# Editing a helical minibinder against a Bacteroidota hemin receptor

Target sequence: MNAQQIRLVQETWSRTLSLDNDPGEIFYSELFTLAPELRQLFVHDMREQSRKFTSMITFLAFKLDRLEEVMQDAADLGKRHKAYKVPEVSYDSVYQALINTLHKVLGDEWNAETESDWHEIYLQLSQAMQSVEA

Starting binder sequence: KPDFKDRYEKLLRLFERARRTGDPEDVQEFPDEMFDLADDLIEYYRSNSDSDDEEDEFGFRLLIKVIFLYFAFFFAFQ

Structure prediction before any mutation:
């Protein structure tokens, strides 16, 4: 990704954070709608876990300028855990929940350019994690 | 103060146990420990933003590993 694409992702995430709804709560609501079987894996304090998810995504979003270092660490993790089989992104419940969350929060500000940049970064991260030969 | 590296190694063991057994207690323990470690690392990173770049690099790299391990957990149970 280039610097302009990274700035767009950072700006849209900042916009998401400035609104009243915690995007982490929306994310888990969307995820459990798309993949109900996952609900039983995350049962304790979902309000707290949702805020922590938001904090994690916020950290990652604002460190995208160090993306190449991030990709190396993702690839190293993938080599250690060969059993990771990442579904195609368009059928990935995690990706779809994230996109649905952004779309719900951003409304008419969500557009094809924004979606494309978020898709590219998620695709790069997920492909690095399933890399077994790199 | 707990050693972040030791906590990450514990997190790896929890992940592997959750994958191996599938037991609800084992599976639920992973996200609890993962989020606690991530929060502590985020705070550590922010507190050291004006300090030695080596400590900043350590915190950054470990936190990224924790985040990716969390996403790997989703893929393992999807």
């Amino acid at each position: 990704m280039n610097a302009q694409q990274i700035r767009l992702v950072q700006e849209t995430w900042s916009r998401t954070l400035s609104l009243d709804n915690d995007p982490g709560e929306i994310f888990y609501s969307e995820l459990f709608t798309l993949a109900p079987e996952l609900r039983q894996l995350f049962v304790h304090d979902m309000r707290e876990q949702s805020r922590k998810f938001t904090s994690m995504i916020t950290f990652l979003a604002f460190k995208l300028d160090r993306l190449e270092e991030v990709m190396q660490d993702a690839a190293d993790l993938g080599k250690r855990h060969k059993a990771y089989k990442v579904p195609e992104v368009s059928y990935d419940s995690v990706y779809q929940a994230l996109i649905n969350t952004l779309h719900k929060v951003l409304g008419d500000e969500w557009n094809a350019e924004t979606e494309s940049d978020w898709h590219e970064i998620y695709l790069q991260l997920s492909q690095a994690m399933q890399s077994v030969e790199a | 103060k707990p050693d972040f590296k030791d906590r990450y190694e514990k997190l790896l063991r929890l992940f592997e146990r959750a994958r191996r057994t599938g037991d609800p207690e084992d599976v639920q323990e992973f996200p609890d420990e993962m989020f606690d470690l991530a929060d502590d690392l985020i705070e550590y990173y922010r507190s050291n933003s004006d300090s030695d770049d080596e400590e900043d690099e350590f915190g950054f790299r470990l936190l990224i590993k924790v985040i990716f391990l969390y996403f790997a957990f989703f893929f393992a149970f999807q």

The target was a hemin receptor from Bacteroidota, possibly one domain of it. The 78-residue binder met it mainly through its second and third helices. These covered a hydrophobic surface including target Leu41, Phe42, Phe53, Met56 and Phe59, bordered by polar target residues such as His44, Gln49, Lys52 and Arg66. All complexes described here were modeled, so every binding outcome is a prediction rather than a measurement.

## Round 1: Leu12Ile, Val27Arg and Ile64Lys

Together, Leu12Ile, Val27Arg and Ile64Lys scored far below the starting design, which remained the current lead. No reliable complex emerged. Leu12 had only grazed target His81, but Val27 had rested on target Leu41, and Ile64 on target Phe59, Val70 and Asp73. Placing charges at these largely nonpolar contacts was a plausible cause.

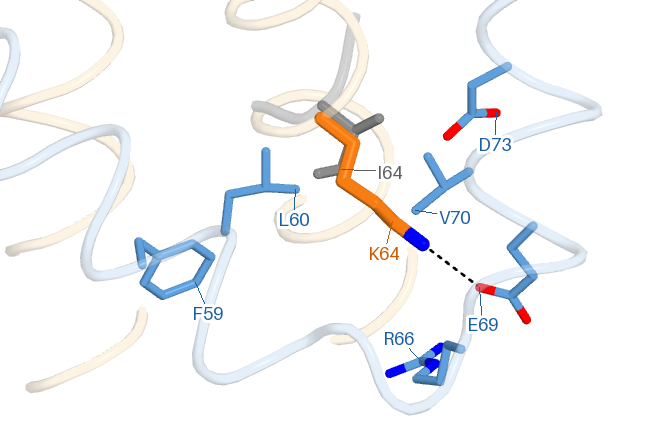
Ile64Lys near target Phe59, Val70 and Asp73, with the old side chain gray, the new one orange and target residues blue. Each close-up shows one of several predicted models, with close polar atoms joined by dashes; the text follows the consensus of the predictions, so the two can differ.

## Round 2: Asp32Tyr

Asp32Tyr, in helix 2, was predicted to be beneficial and became the current lead. The aspartate had hydrogen-bonded to target His44, whereas the tyrosine packed against it. Binder Gln28 also shifted its hydrogen bond from target His44 to the backbone of target Gln40. An aromatic ring probably covered the histidine better than a small carboxylate could.

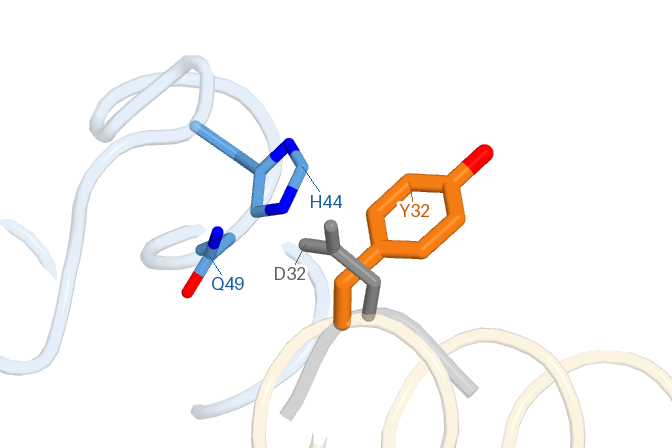
Asp32Tyr beside target His44 and Gln49.

## Round 3: Phe35Met, Ile42Arg and Ala72Lys

Predicted affinity increased with Phe35Met, Ile42Arg and Ala72Lys, and all three were carried forward. Met35 kept the phenylalanine's contacts with target Gln49, Lys52, Phe53 and Met56, while Arg42 added target Phe59 to an existing contact with target Ser55. Lys72 reached beyond target Tyr84 to hydrogen-bond with the backbone of target Met129 and Val132. An ammonium group suits exposed carbonyls near a helix end, although no edit's contribution was isolated.

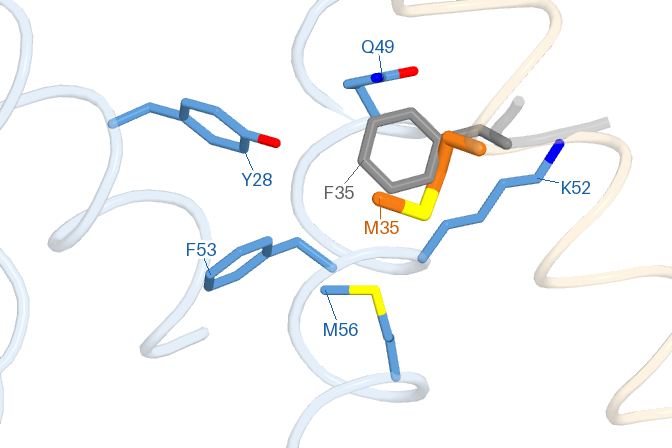
Phe35Met among target Gln49, Lys52, Phe53 and Met56.

## Round 4: Phe73Ile

Phe73Ile alone was computed to be strongly unfavorable and was discarded. The helix 3 phenylalanine had lain against target Leu41, and without it the binder could not be placed with confidence. Since isoleucine is also hydrophobic, the ring's reach or flat shape probably mattered.

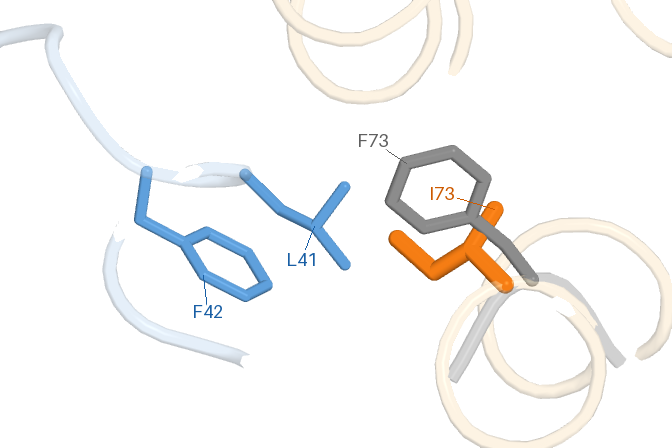
Phe73Ile next to target Leu41 and Phe42.

## Round 5: Phe71Tyr

Phe71Tyr was predicted to be neutral, leaving the current lead in place. Phe71 had nestled among target Phe53, Met56, Val94, Leu125 and Met129. The tyrosine kept the Met129 contact and hydrogen-bonded to target Asp92 and Tyr122, so new polar interactions may have roughly offset lost packing.

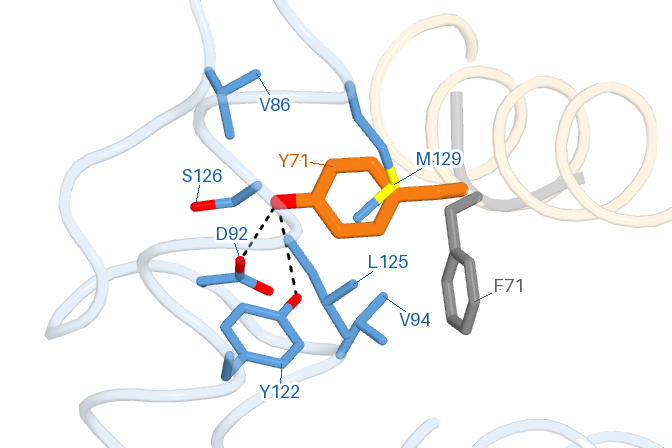
Phe71Tyr with target Asp92, Tyr122 and Met129.

## Round 6: Phe15Met, Glu29Arg and Phe71Leu

The variant carrying Phe15Met, Glu29Arg and Phe71Leu underperformed the current lead in silico and was dropped. Met15 lost the contact with target Tyr84, and Arg29 lost the hydrogen bond to target His44. Leu71 retained only target Met129, suggesting that it underfilled the pocket, but any of these losses could have contributed.

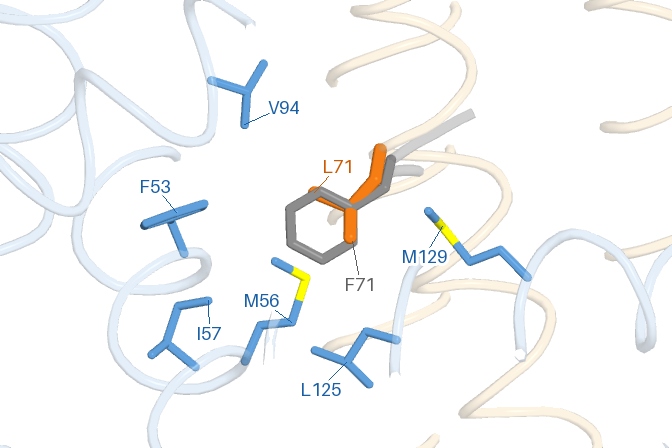
Phe71Leu near target Phe53, Met56, Val94, Leu125 and Met129.

## Round 7: Tyr32Phe, Phe60Asn and Gln78Ser

Predicted affinity decreased with Tyr32Phe, Phe60Asn and Gln78Ser, and none was kept. Phe32 still packed around target His44 but lacked the tyrosine's hydrogen bond to its backbone. Phe60 had spanned target Phe59, Lys63, Arg66, Leu67 and Val70, of which the small, polar Asn60 reached only Phe59. Ser78 gave up a hydrogen bond to target Ser93, so each edit removed something.

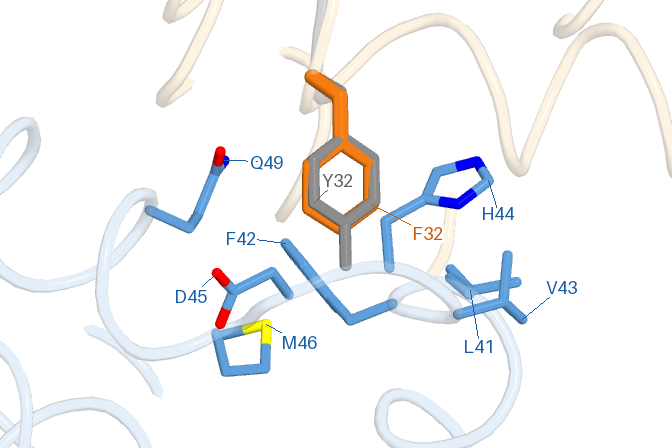
Tyr32Phe beside target Phe42, His44, Met46 and Gln49.

## Round 8: Tyr8Met, Phe60Glu and Phe71Ile

Combining Tyr8Met, Phe60Glu and Phe71Ile was predicted to be highly deleterious, and the current lead stood. Binder position 8 made no lasting contact in either form. Glu60 formed salt bridges with target Lys63 and Arg66 but left target Leu67 and Val70, while Ile71 merely brushed target Met129. Charge pairing apparently could not compensate for the removal of two aromatic rings.

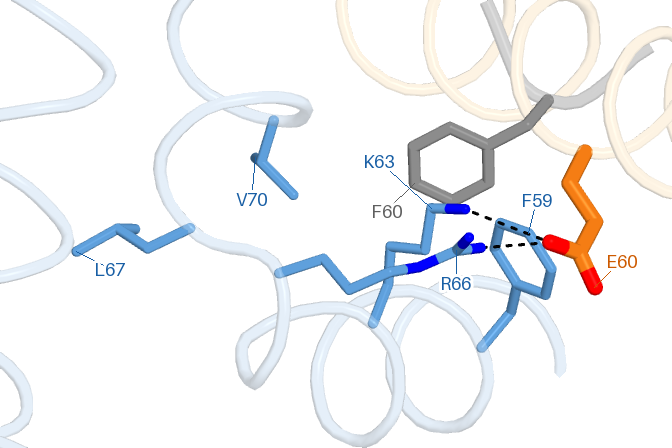
Phe60Glu among target Phe59, Lys63, Arg66, Leu67 and Val70.

## Round 9: Arg61Gln and Phe74Trp

Arg61Gln with Phe74Trp scored far below the current lead and was rejected. The model yielded no dependable binding arrangement. Arg61 had formed a salt bridge with target Asp73, which glutamine cannot do. Phe74 had fitted among target Leu31, Leu38, Phe42 and Val94, where tryptophan may have been too bulky.

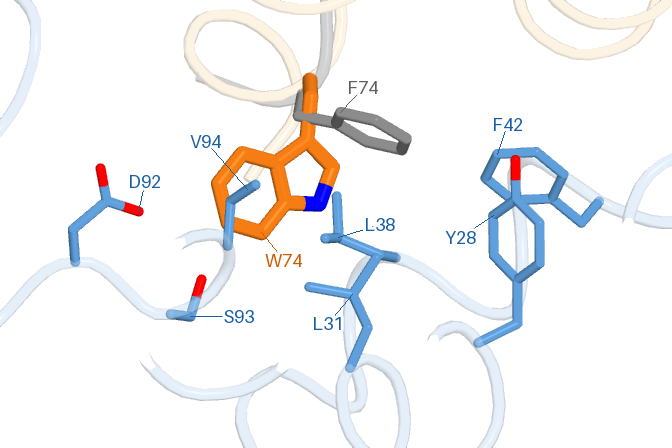
Phe74Trp, laid onto the earlier design's pose, near target Leu31, Leu38, Phe42 and Val94.

## Round 10: Phe60Leu and Phe71Asp

The pair Phe60Leu and Phe71Asp was computed to be very unfavorable and was not retained. Again the complex was too uncertain to show contacts. Leucine offered less surface to the patch around target Phe59, and aspartate would have brought a charge into the nonpolar pocket by target Phe53 and Met129, probably at a high desolvation cost.

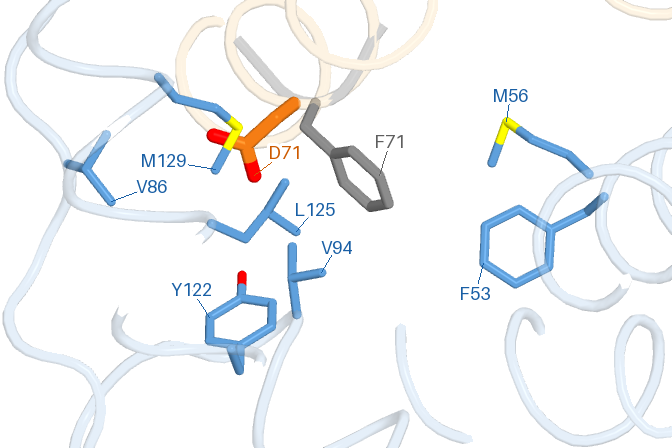
Phe71Asp, laid onto the earlier design's pose, near target Phe53, Met56 and Met129.

## Round 11: Phe75Tyr

Phe75Tyr scored about level with the current lead and was not adopted. The helix 3 phenylalanine had contacted target Val86, Pro87, Asp92 and Val94. Tyrosine kept the latter two and hydrogen-bonded to target Asp92 and Tyr122. As at binder position 71, these polar partners seemed to accommodate a hydroxyl without a net gain.

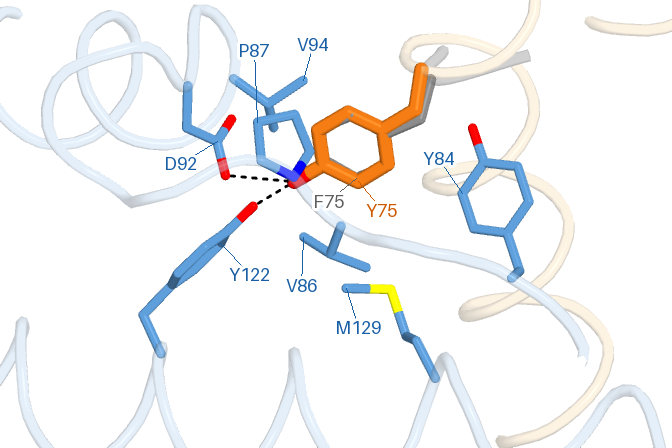
Phe75Tyr with target Asp92, Val94 and Tyr122.

## Round 12: Glu16Lys and Arg42Ile

With Glu16Lys and Arg42Ile, the binder outperformed the current lead in silico and replaced it. Lys16, in helix 1, lost the glutamate's hydrogen bond to target Tyr84 and found no stable partner. The restored Ile42 lay against target Met56 and Phe59, where arginine had touched Ser55 and Phe59. Isoleucine may have suited this nonpolar surface better, which would mean that round 3 gained despite its arginine, but the edit was never tested alone.

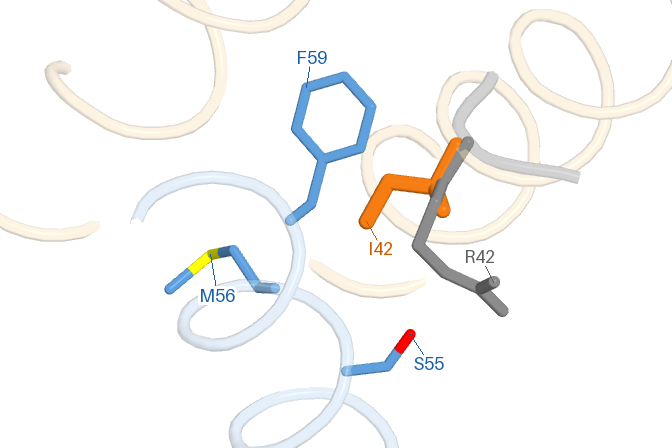
Arg42Ile against target Ser55, Met56 and Phe59.

## Round 13: Asp36Pro, Phe71Leu and Gln78Asp

Predicted affinity decreased sharply with Asp36Pro, Phe71Leu and Gln78Asp, so all were discarded. Pro36 removed a salt bridge with target Lys52 and probably strained helix 2. Leu71 again kept only target Met129. At the binder's C-terminus, Asp78 preserved the hydrogen bond to target Ser93 but lost packing against target Ala35 and Leu38 and sat near the like-charged target Glu37.

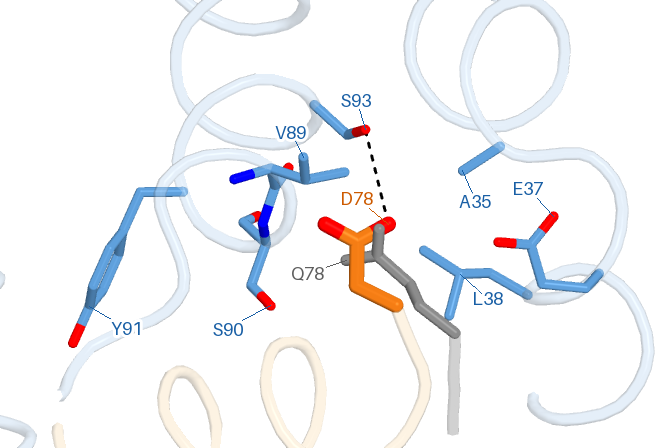
Gln78Asp near target Glu37, Leu38 and Ser93.

## Round 14: Pro31Val

On its own, Pro31Val was predicted to be strongly deleterious and was set aside. Pro31, in helix 2, had rested on target Phe42 while its backbone hydrogen-bonded to target Gln49. Valine scarcely reached either, and binder Tyr32 and Phe73 lost their contacts with target Phe42 and Leu41, respectively. The compact proline ring seemed to let this whole region sit close to the target.

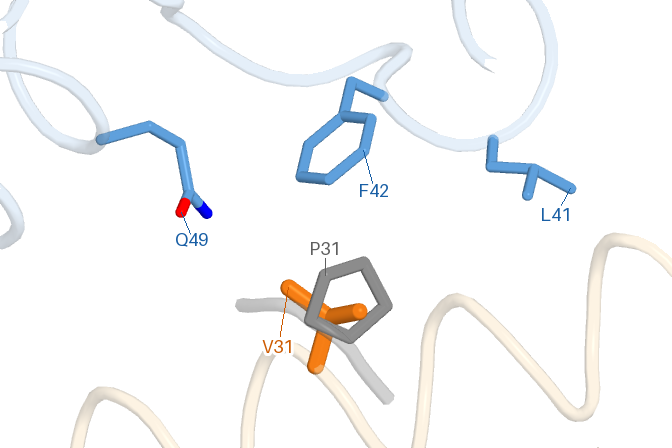
Pro31Val beside target Leu41, Phe42 and Gln49.

## Round 15: Pro24Leu, Pro31Val and Met35Ser

Pro24Leu, Pro31Val and Met35Ser together scored below the current lead and were not kept. Leu24 made a new contact with target Gln40, and Ser35 exchanged the methionine's broad packing for a hydrogen bond to target Gln49. Val31 touched target Phe42 but lacked the proline's backbone hydrogen bond. The deficit was smaller than with Pro31Val alone, so one or both accompanying edits may have partly compensated.

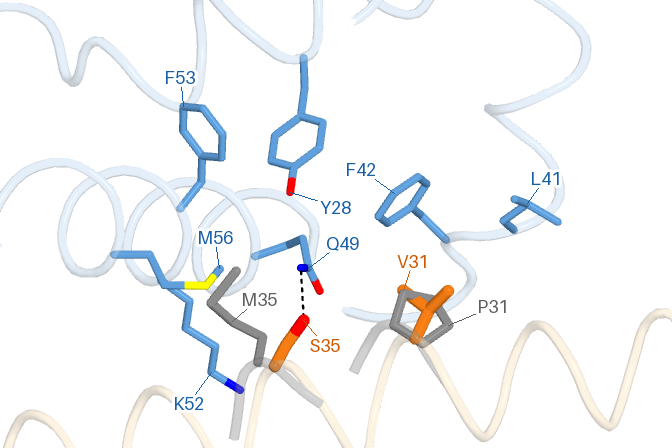
Met35Ser and Pro31Val near target Phe42, Gln49 and Lys52.

## Round 16: Met35Ser, Asp39Glu and Leu63Thr

The combination of Met35Ser, Asp39Glu and Leu63Thr was computed to be favorable and became the current lead. Ser35 hydrogen-bonded to target Gln49 and stayed against target Lys52. Glu39, longer than aspartate, added a salt bridge with target Arg51. Thr63 contacted target Phe59 as leucine had, and binder Ile64 and Ile67 now joined it. Smaller side chains may have allowed a closer fit, though the credit could not be divided.

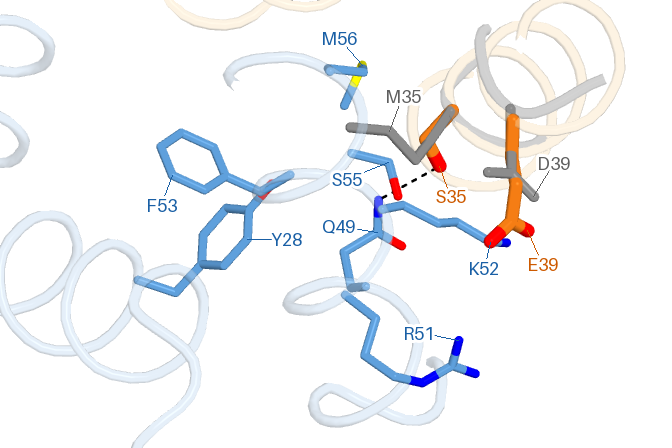
Met35Ser and Asp39Glu with target Gln49, Arg51 and Lys52.

## The final design

The round 16 variant was the best overall, scoring far above the starting design with a confidently modeled interface.

Final binder sequence: KPDFKDRYEKLLRLFKRARRTGDPEDVQEFPYEMSDLAEDLIEYYRSNSDSDDEEDEFGFRLTIKVIFLYFKFFFAFQ

Its net edits were Glu16Lys, Asp32Tyr, Phe35Ser, Asp39Glu, Leu63Thr and Ala72Lys. In this model, binder helix 1, including Lys16, lay against target Ala134.

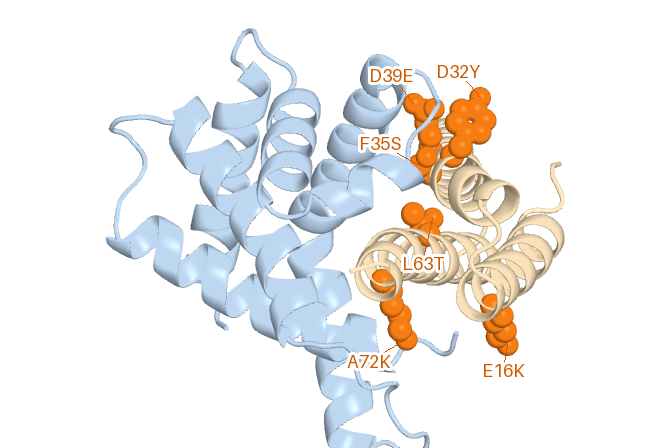
The final complex, with the target pale blue, the binder pale orange and side chains that differ from the start as orange spheres.

## What this target wants from a binder

The predictions favored an aromatic face on binder helix 3, with Phe60 against target Phe59 and Leu67, Phe71 by target Phe53, Phe73 on target Leu41, and Phe74 between target Leu31 and Val94. Tyrosine was tolerated at binder positions 71 and 75. On helix 2, the models favored compact Pro31 against target Phe42 and Tyr32 against target His44. These two and Phe73 had the clearest support, from single edits.

Evidence from combined edits favored nonpolar side chains at binder positions 27, 42 and 64, with polar groups toward the edges: Ser35 for target Gln49, Asp36 and Glu39 for target Lys52 and Arg51, and Lys72 for the target's C-terminal backbone.

The predictions argued against replacing binder Pro31 with valine or Phe73 with isoleucine. Less directly, they disfavored nonaromatic residues at binder positions 60 and 71, tryptophan at 74, proline at 36, charges in hydrophobic pockets and an acid near target Glu37.